The target is a PIN domain nuclease from Acidobacteriaceae, a component of a toxin-antitoxin system.

Target sequence: MNAEPKRTVNKVVLDASVILALLKEERIDERALDLVQGGYMSAVNVAEVFSKLSDLGPSPSEAMEKISALLELLEEIVPFTNGQARTAGALRESTRHLGLSLGDRACLALAIALQADVYTVDLNWLSLGISGINIKALR

Starting binder sequence: DDDDDDDEEEERVFREFIREFLRFLIAEARGEPYDPSHFRRIARRNPDIEEDVRRYAERKGSRFRFPDELISRFFEEFARERRRR

Here is the predicted structure of the unmutated complex.
């Protein structure tokens, strides 16, 4: 039994900006479409997505149905746990200079818990040096 | 025994279906029409594509769980396009 195979494929965590860009930008980035299948999102970031649906032009209830179906392609919408809350709190000092919201830090806390690659459209995140994860921009 | 060309083609078709299905959901969420032209070209090369996509998902143990109603409506949009004269 080999002791090293865990790192052959990293899990992917998406922040809310990736989904919101799919919904708002004129051109759809195919890389983002590919990441939705099998990706992970914090339930906090999913709440952000739903809260912003009123900014779309159509009925919010119809948009909610279709976005709910899209999000079912995620591997998991992960509950925000006490352990993640502690991690998100601890991240505030090292991320304060970027003004990251609680939702942003919830995304990072999930990524730390999963040892994941994090995808965002916000280039500012690339300056963060957080042990155990890789931050990537779709942007 | 391990001629992987068919598996690679099945996987490519499945990825193209997922991309187009997601584009359909996004268009619906935005209140915009979905443009089926790219999927139509894929489907012409894969005439049993709905059954093939569902079978591929079962065989690989796919985790996607979306309402059958939405999948069926996506394929019905394509079928309506094919019957037009």
């Amino acid at each position: 039994m080999n002791a090293e195979p865990k790192r052959t494929v990293n899990k992917v965590v998406l922040d809310a900006s990736v989904i919101l860009a799919l919904l708002k930008e004129e051109r759809i980035d195919e890389r983002a479409l590919d990441l939705v299948q099998g990706g992970y999102m914090s339930a906090v970031n999913v709440a952000e997505v739903f809260s912003k649906l009123s900014d779309l032009g159509p009925s919010p209830s119809e948009a909610m149905e279709k976005i709910s179906a899209l999000l079912e392609l995620l591997e998991e919408i992960v509950p925000f746990t006490n352990g993640q809350a502690r991690t998100a709190g601890a991240l505030r000092e090292s991320t304060r200079h970027l003004g990251l919201s609680l939702g942003d830090r919830a995304c990072l806390a999930l990524a730390i818990a999963l040892q994941a690659d994090v995808y965002t459209v916000d280039l500012n995140w690339l300056s963060l040096g957080i042990s155990g994860i890789n931050i990537k921009a779709l942007r | 025994d391990d001629d992987d060309d068919d598996d690679e083609e099945e996987e490519r078709v499945f990825r193209e279906f997922i991309r187009e299905f997601l584009r359909f959901l996004i268009a619906e969420a935005r209140g915009e029409p979905y443009d089926p032209s790219h999927f139509r070209r894929i489907a012409r090369r894969n005439p049993d594509i709905e059954e093939d996509v569902r079978r591929y998902a079962e065989r690989k143990g796919s985790r996607f769980r979306f309402p059958d109603e939405l999948i069926s409506r996506f394929f019905e949009e394509f079928a309506r396009e094919r019957r037009r004269r």

Every structure described here, and every gain, loss or tie in binding, is a computational estimate rather than a measurement.

## Mutant 1: Arg19Ala and Leu70Arg

Under the binder swaps Arg19Ala and Leu70Arg, interaction with the target is predicted to be strongly disfavoured. In the starting design, Arg19 of the first helix forms salt bridges with the target's Glu30 and Asp34, while Leu70 of the fourth helix rests against the target's Ala69. The mutant cannot be placed reliably on the target. Losing the charge pairs or adding a charge at a nonpolar contact could each be responsible. The starting sequence remains the working design.

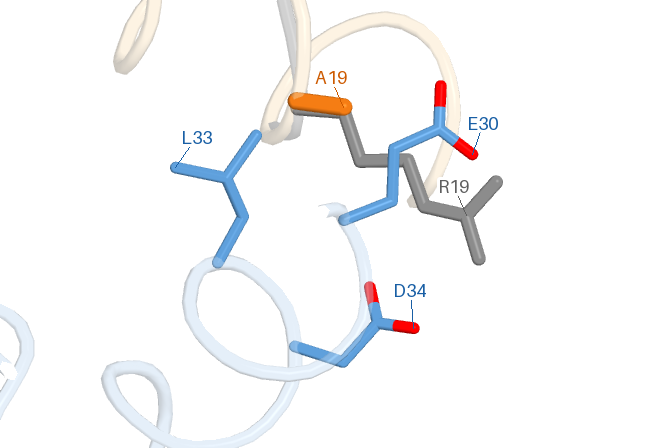
Arg19Ala, with the mutant laid onto the earlier pose, showing the old side chain in gray, the new in orange, and target Glu30, Leu33 and Asp34 in blue. Each close-up shows one of several predicted models, with close polar atoms joined by dashes; the text counts only contacts that most of the models share.

## Mutant 2: Ala29Trp

Predicted binding deteriorates after Ala29Trp. The first-helix alanine lies against the target's Ala63 and Ile67. Tryptophan keeps both contacts, reaches the target's Leu23 and Leu53, and hydrogen-bonds to the Leu23 backbone, but the binder's Leu25 parts from the target's Leu70. The rigid ring may be too bulky to enter this nonpolar patch without disturbing neighbouring packing. The swap is dropped.

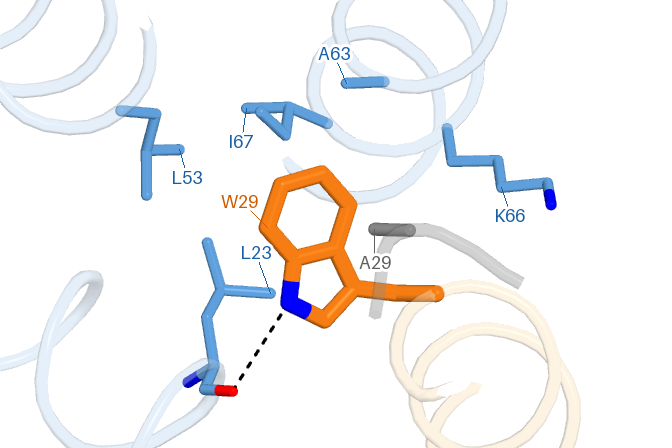
Ala29Trp beside target Leu23, Leu53, Ala63, Lys66 and Ile67.

## Mutant 3: Lys60Arg

Should Lys60Arg be adopted, the target is expected to be held more tightly. Neither side chain at this third-helix position makes a lasting contact with the target here, so the contacts leave the gain unexplained. Arg60 enters the working design.

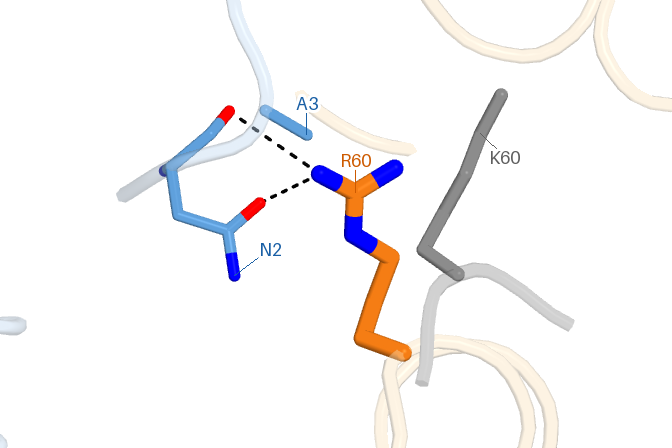
Lys60Arg with target Asn2 and Ala3.

## Mutant 4: Phe14Tyr and Arg30Gln

Phe14Tyr with Arg30Gln is likely detrimental to binding, relative to the working design. In the first helix, Phe14 only grazes the target's Gln37, whereas tyrosine hydrogen-bonds to the target's Glu72. Position 30 trades contact with the target's Leu23 for contact with Glu26 and a hydrogen bond to the Glu25 backbone.

The binder also shifts on the target. Its Arg15 gains partners, but its Ile18 leaves the target's Gln37 and its Leu22 leaves the target's Leu33 and Leu73. The new polar contacts apparently fail to repay the lost packing, and neither swap is kept.

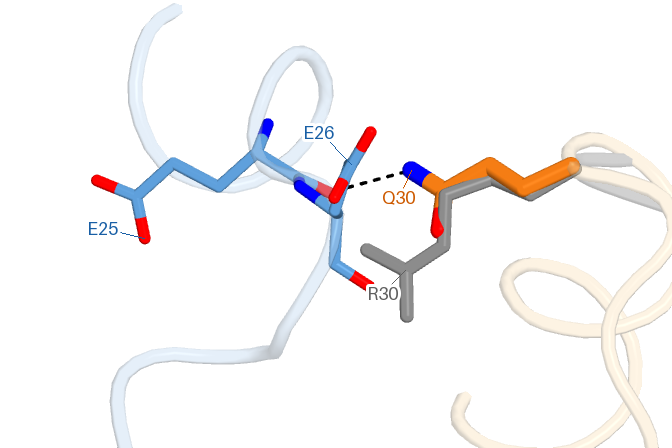
Arg30Gln beside target Glu25 and Glu26, with the old binder laid onto the new pose.

## Mutant 5: Arg63Ala

The binder bearing Arg63Ala is modelled to engage the target about as tightly as the working design does. The loop arginine leans on the target's Glu75, and alanine gives up that contact, while the binder's Phe14, Arg15 and Arg23 pick up others. The arginine thus seems dispensable, but the working design stays unchanged.

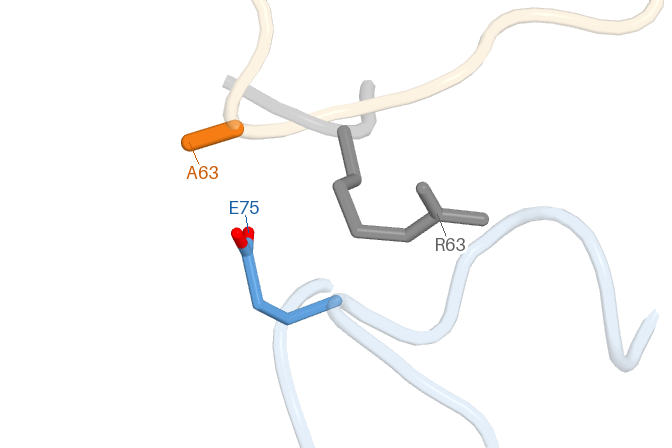
Arg63Ala beside target Glu75, with the old binder laid onto the new pose.

## Mutant 6: Leu22Ile and Pro67Ala

With Leu22Ile and Pro67Ala, the computed interaction is favoured. Isoleucine sits in the same hydrophobic cluster as leucine did, formed by the target's Leu33, Val36, Leu70 and Leu73. In the binder's fourth helix, Pro67 has no stable partner, whereas alanine touches the target's Ala69 and makes a backbone hydrogen bond to Glu72. The backbone of the binder's Arg65 now bonds to that glutamate too.

Proline lacks an amide hydrogen, so replacing it plausibly frees the start of the helix to bind a carboxylate. The isoleucine may also contribute, and both swaps are carried forward.

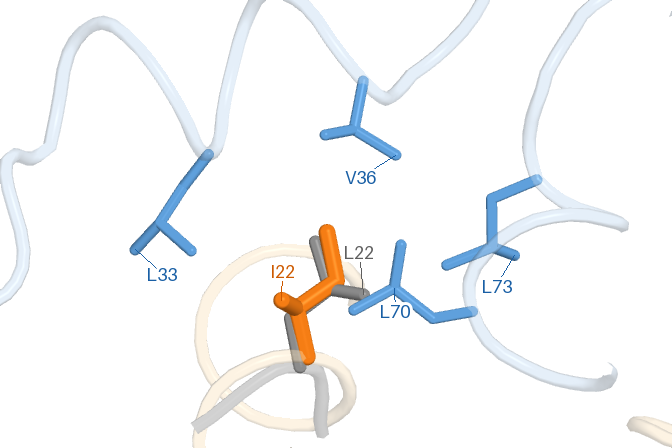
Leu22Ile among target Leu33, Val36, Leu70 and Leu73.

## Mutant 7: Glu32Arg and Ser62Pro

Modelled binding improves after Glu32Arg and Ser62Pro, both in binder loops. Glu32 has no persistent contact, but arginine forms a salt bridge with the target's Glu25. The binder's Arg19 also pairs with the target's Glu30, although its Ile22 loses the target's Leu70. Position 62 stays clear of the target in both forms. Charge complementarity is a reasonable explanation, though proline might help by stiffening its loop. Both swaps join the working design.

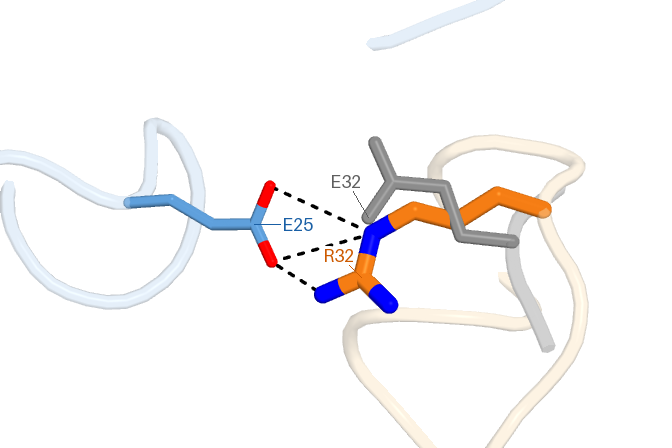
Glu32Arg beside target Glu25.

## Mutant 8: Phe64Trp and Ala67Pro

If Phe64Trp and Ala67Pro are adopted, the predicted hold on the target weakens. The binder's loop residue Phe64 lies against the target's Glu72 and Leu73; tryptophan instead meets Gln37 and hydrogen-bonds to the Leu73 backbone. The restored proline only brushes the target and loses the backbone bond to Glu72. The binder's Arg60, which by now bonds to the backbone of the target's Leu74, loses that link too.

The result fits a need for a free amide at position 67, but the larger ring could equally be at fault. Both swaps are discarded.

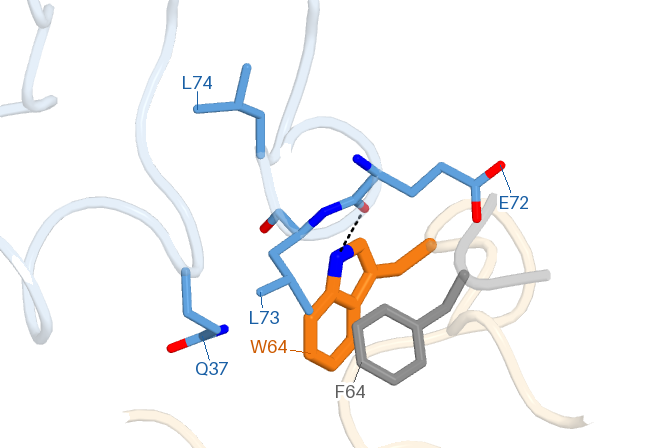
Phe64Trp near target Gln37, Glu72, Leu73 and Leu74, with the old binder laid onto the new pose.

## Mutant 9: Ile18Arg

Ile18Arg is predicted to be highly detrimental to binding. Ile18, in the first helix, covers the target's Leu73. Arginine turns to the target's Gln37, touching it and forming a hydrogen bond, while the binder's Ile22 exchanges the target's Val36 for Leu70. This single swap suggests that a polar bond is a poor substitute for nonpolar cover on Leu73. Isoleucine stays.

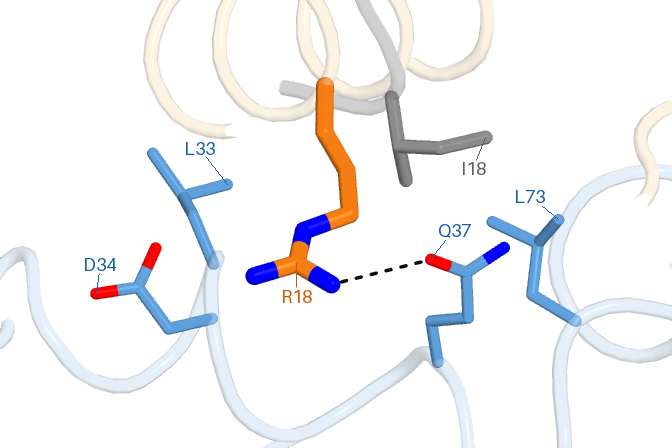
Ile18Arg near target Leu33, Asp34, Gln37 and Leu73.

## Mutant 10: Arg15Phe

The binder bearing Arg15Phe is expected to engage the target less tightly than the working design does. The first-helix arginine lies against the target's Asp34, and phenylalanine moves to Gln37. An aromatic ring may be ill suited to this polar edge of the site, and the swap is not retained.

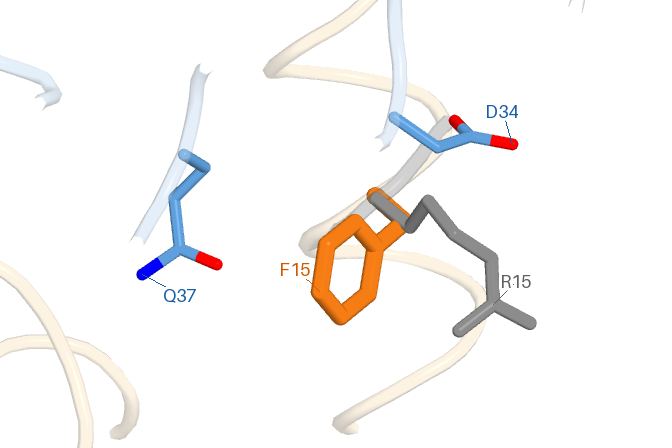
Arg15Phe beside target Asp34 and Gln37.

## Mutant 11: Leu25Trp, Arg30Ile and Phe66Lys

Under Leu25Trp, Arg30Ile and Phe66Lys, the modelled interaction is heavily disfavoured. The binder's Leu25 spans the target's Lys66, Ala69 and Leu70, of which tryptophan keeps only Lys66. Ile30 touches the target's Leu23 and Glu25 but cannot reproduce arginine's hydrogen bond to the Leu23 backbone or its salt bridge with Glu25.

In the binder's fourth helix, lysine gains a salt bridge with the target's Glu72 but surrenders phenylalanine's backbone bond to it, along with contact with Ser68 and Ala69. With losses at all three positions, no one swap can be blamed, and all are set aside.

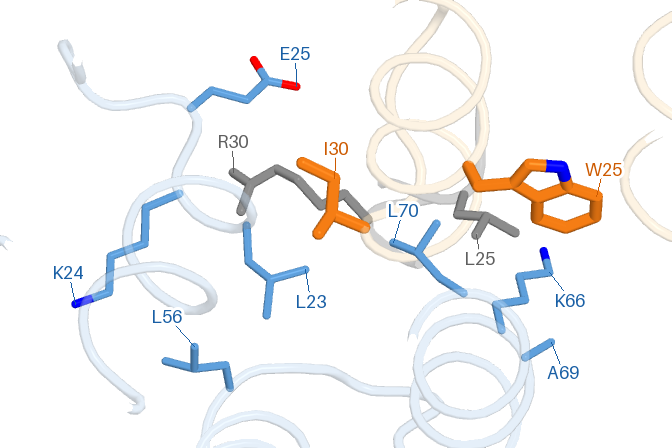
Arg30Ile and Leu25Trp with target Leu23, Lys24, Glu25, Leu56, Lys66, Ala69 and Leu70.

## Mutant 12: Phe14Leu, Arg30Glu and Arg63Phe

Computed binding deteriorates sharply after Phe14Leu, Arg30Glu and Arg63Phe. No trustworthy arrangement of the complex emerges, so the new contacts are unknown. The binder's Phe14 and Arg63 make only glancing contacts in the working design, whereas its Arg30 pairs with the target's Glu25. Repulsion between two glutamates is therefore a plausible cause, though it is not tested alone. None of the swaps is kept.

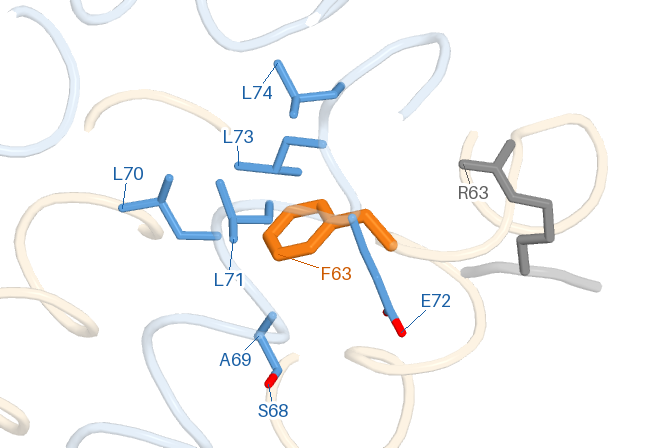
Arg63Phe beside target Ser68 through Leu74, with the mutant laid onto the earlier pose.

## Mutant 13: Leu70His

Were Leu70His adopted, the target would be held more weakly, according to the prediction. The binder's leucine now rests on the target's Lys66, and histidine moves to Ala69. The binder's Phe64 and Arg65 lose their contacts with the target's Glu72, and its Arg60 loses the bond to Leu74. A more polar ring here may unseat the fourth helix and its preceding loop. Leucine is retained.

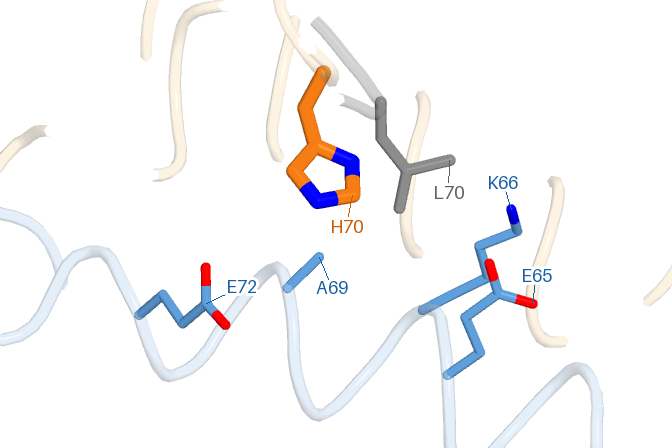
Leu70His near target Glu65, Lys66, Ala69 and Glu72.

## Mutant 14: Ala29Leu, Arg63Ala and Phe66His

Together, Ala29Leu, Arg63Ala and Phe66His are likely beneficial for binding, relative to the working design. Where the binder's Ala29 reaches only the target's Ala63, leucine also meets Leu23, Leu56 and Lys66. Being smaller and more flexible than tryptophan, it may fill this patch with less disturbance.

The binder's His66 preserves phenylalanine's packing on the target's Ser68, Ala69 and Glu72, keeps the backbone bond to Glu72, and adds a second hydrogen bond to it. Position 63 remains marginal, consistent with the earlier neutral result for Arg63Ala. The gain probably comes from position 29, position 66 or both, and all three swaps are carried forward.

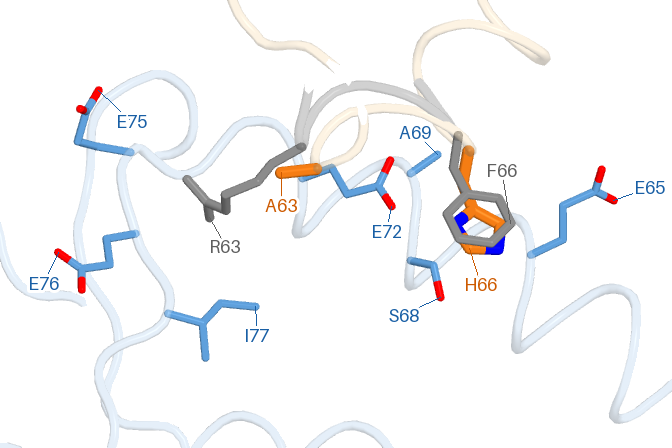
Phe66His and Arg63Ala with target Glu65, Ser68, Ala69, Glu72, Glu75, Glu76 and Ile77.

## Mutant 15: Arg15Ala, Ser37Arg and Glu50Arg

The binder bearing Arg15Ala, Ser37Arg and Glu50Arg is computed to engage the target about as tightly as the working design does. Alanine loses Arg15's contact with the target's Asp34. Positions 37 and 50, in the binder's second and third helices, make no sustained contact before or after. Extra positive charge away from the interface offers no evident benefit, and the swaps are not adopted.

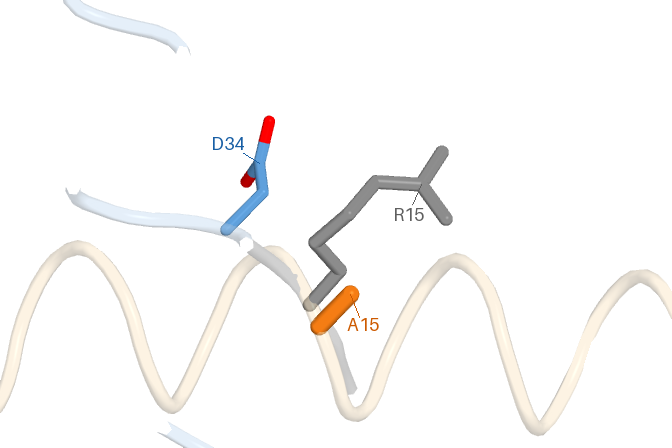
Arg15Ala beside target Asp34.

## Mutant 16: Arg15Ala

Under Arg15Ala alone, the predicted interaction is essentially unaffected. The contact with the target's Asp34 again disappears, while the binder's Arg19 settles against that residue and may compensate. The earlier cost of phenylalanine therefore seems to reflect the added ring more than the missing arginine. The working design keeps Arg15.

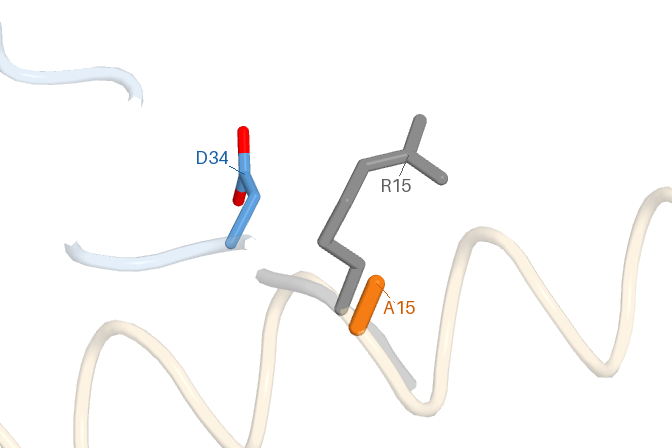
Arg15Ala as a single swap, beside target Asp34.

## The final design

The best design is mutant 14, which carries Leu22Ile, Ala29Leu, Glu32Arg, Lys60Arg, Ser62Pro, Arg63Ala, Phe66His and Pro67Ala. It is predicted to bind far better than the starting design, with a confidently modelled interface.

Final binder sequence: DDDDDDDEEEERVFREFIREFIRFLIAELRGRPYDPSHFRRIARRNPDIEEDVRRYAERRGPAFRHADELISRFFEEFARERRRR

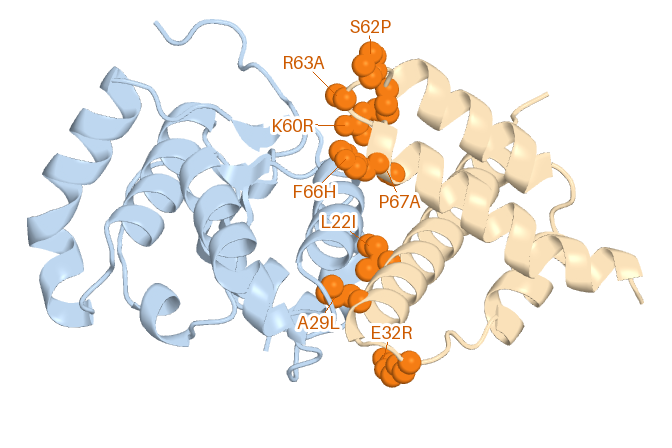
The final complex, with the target in pale blue, the binder in pale orange and the side chains that differ from the start as orange spheres.

## What the target wants from a binder

The predictions favour an aliphatic face on the binder's first helix. Ile18 covers the target's Leu73, Ile22 sits among its Leu33, Val36, Leu70 and Leu73, Leu25 meets its Ala69 and Leu70, and Leu29 fills the patch around its Leu23, Leu56 and Ala63. Arginines border this face, with binder positions 19, 23, 30 and 32 pairing with the target's Asp34, Glu30 and Glu25.

A second anchor centres on the target's Glu72, which hydrogen-bonds to the backbone of binder residues 65 to 67. Here the models favour histidine at binder position 66 and alanine at 67, supported by Arg60, Phe64 and Leu70. Binder positions 15 and 63 tolerate alanine.

The single swaps that lower predicted binding are arginine at binder position 18, tryptophan at 29, phenylalanine at 15 and histidine at 70. Combined swaps argue less firmly against removing Arg19 or Arg30, placing tryptophan at 25 or 64, lysine at 66 or proline at 67. Throughout, new polar bonds tend not to raise predicted affinity when they come at the expense of existing nonpolar packing.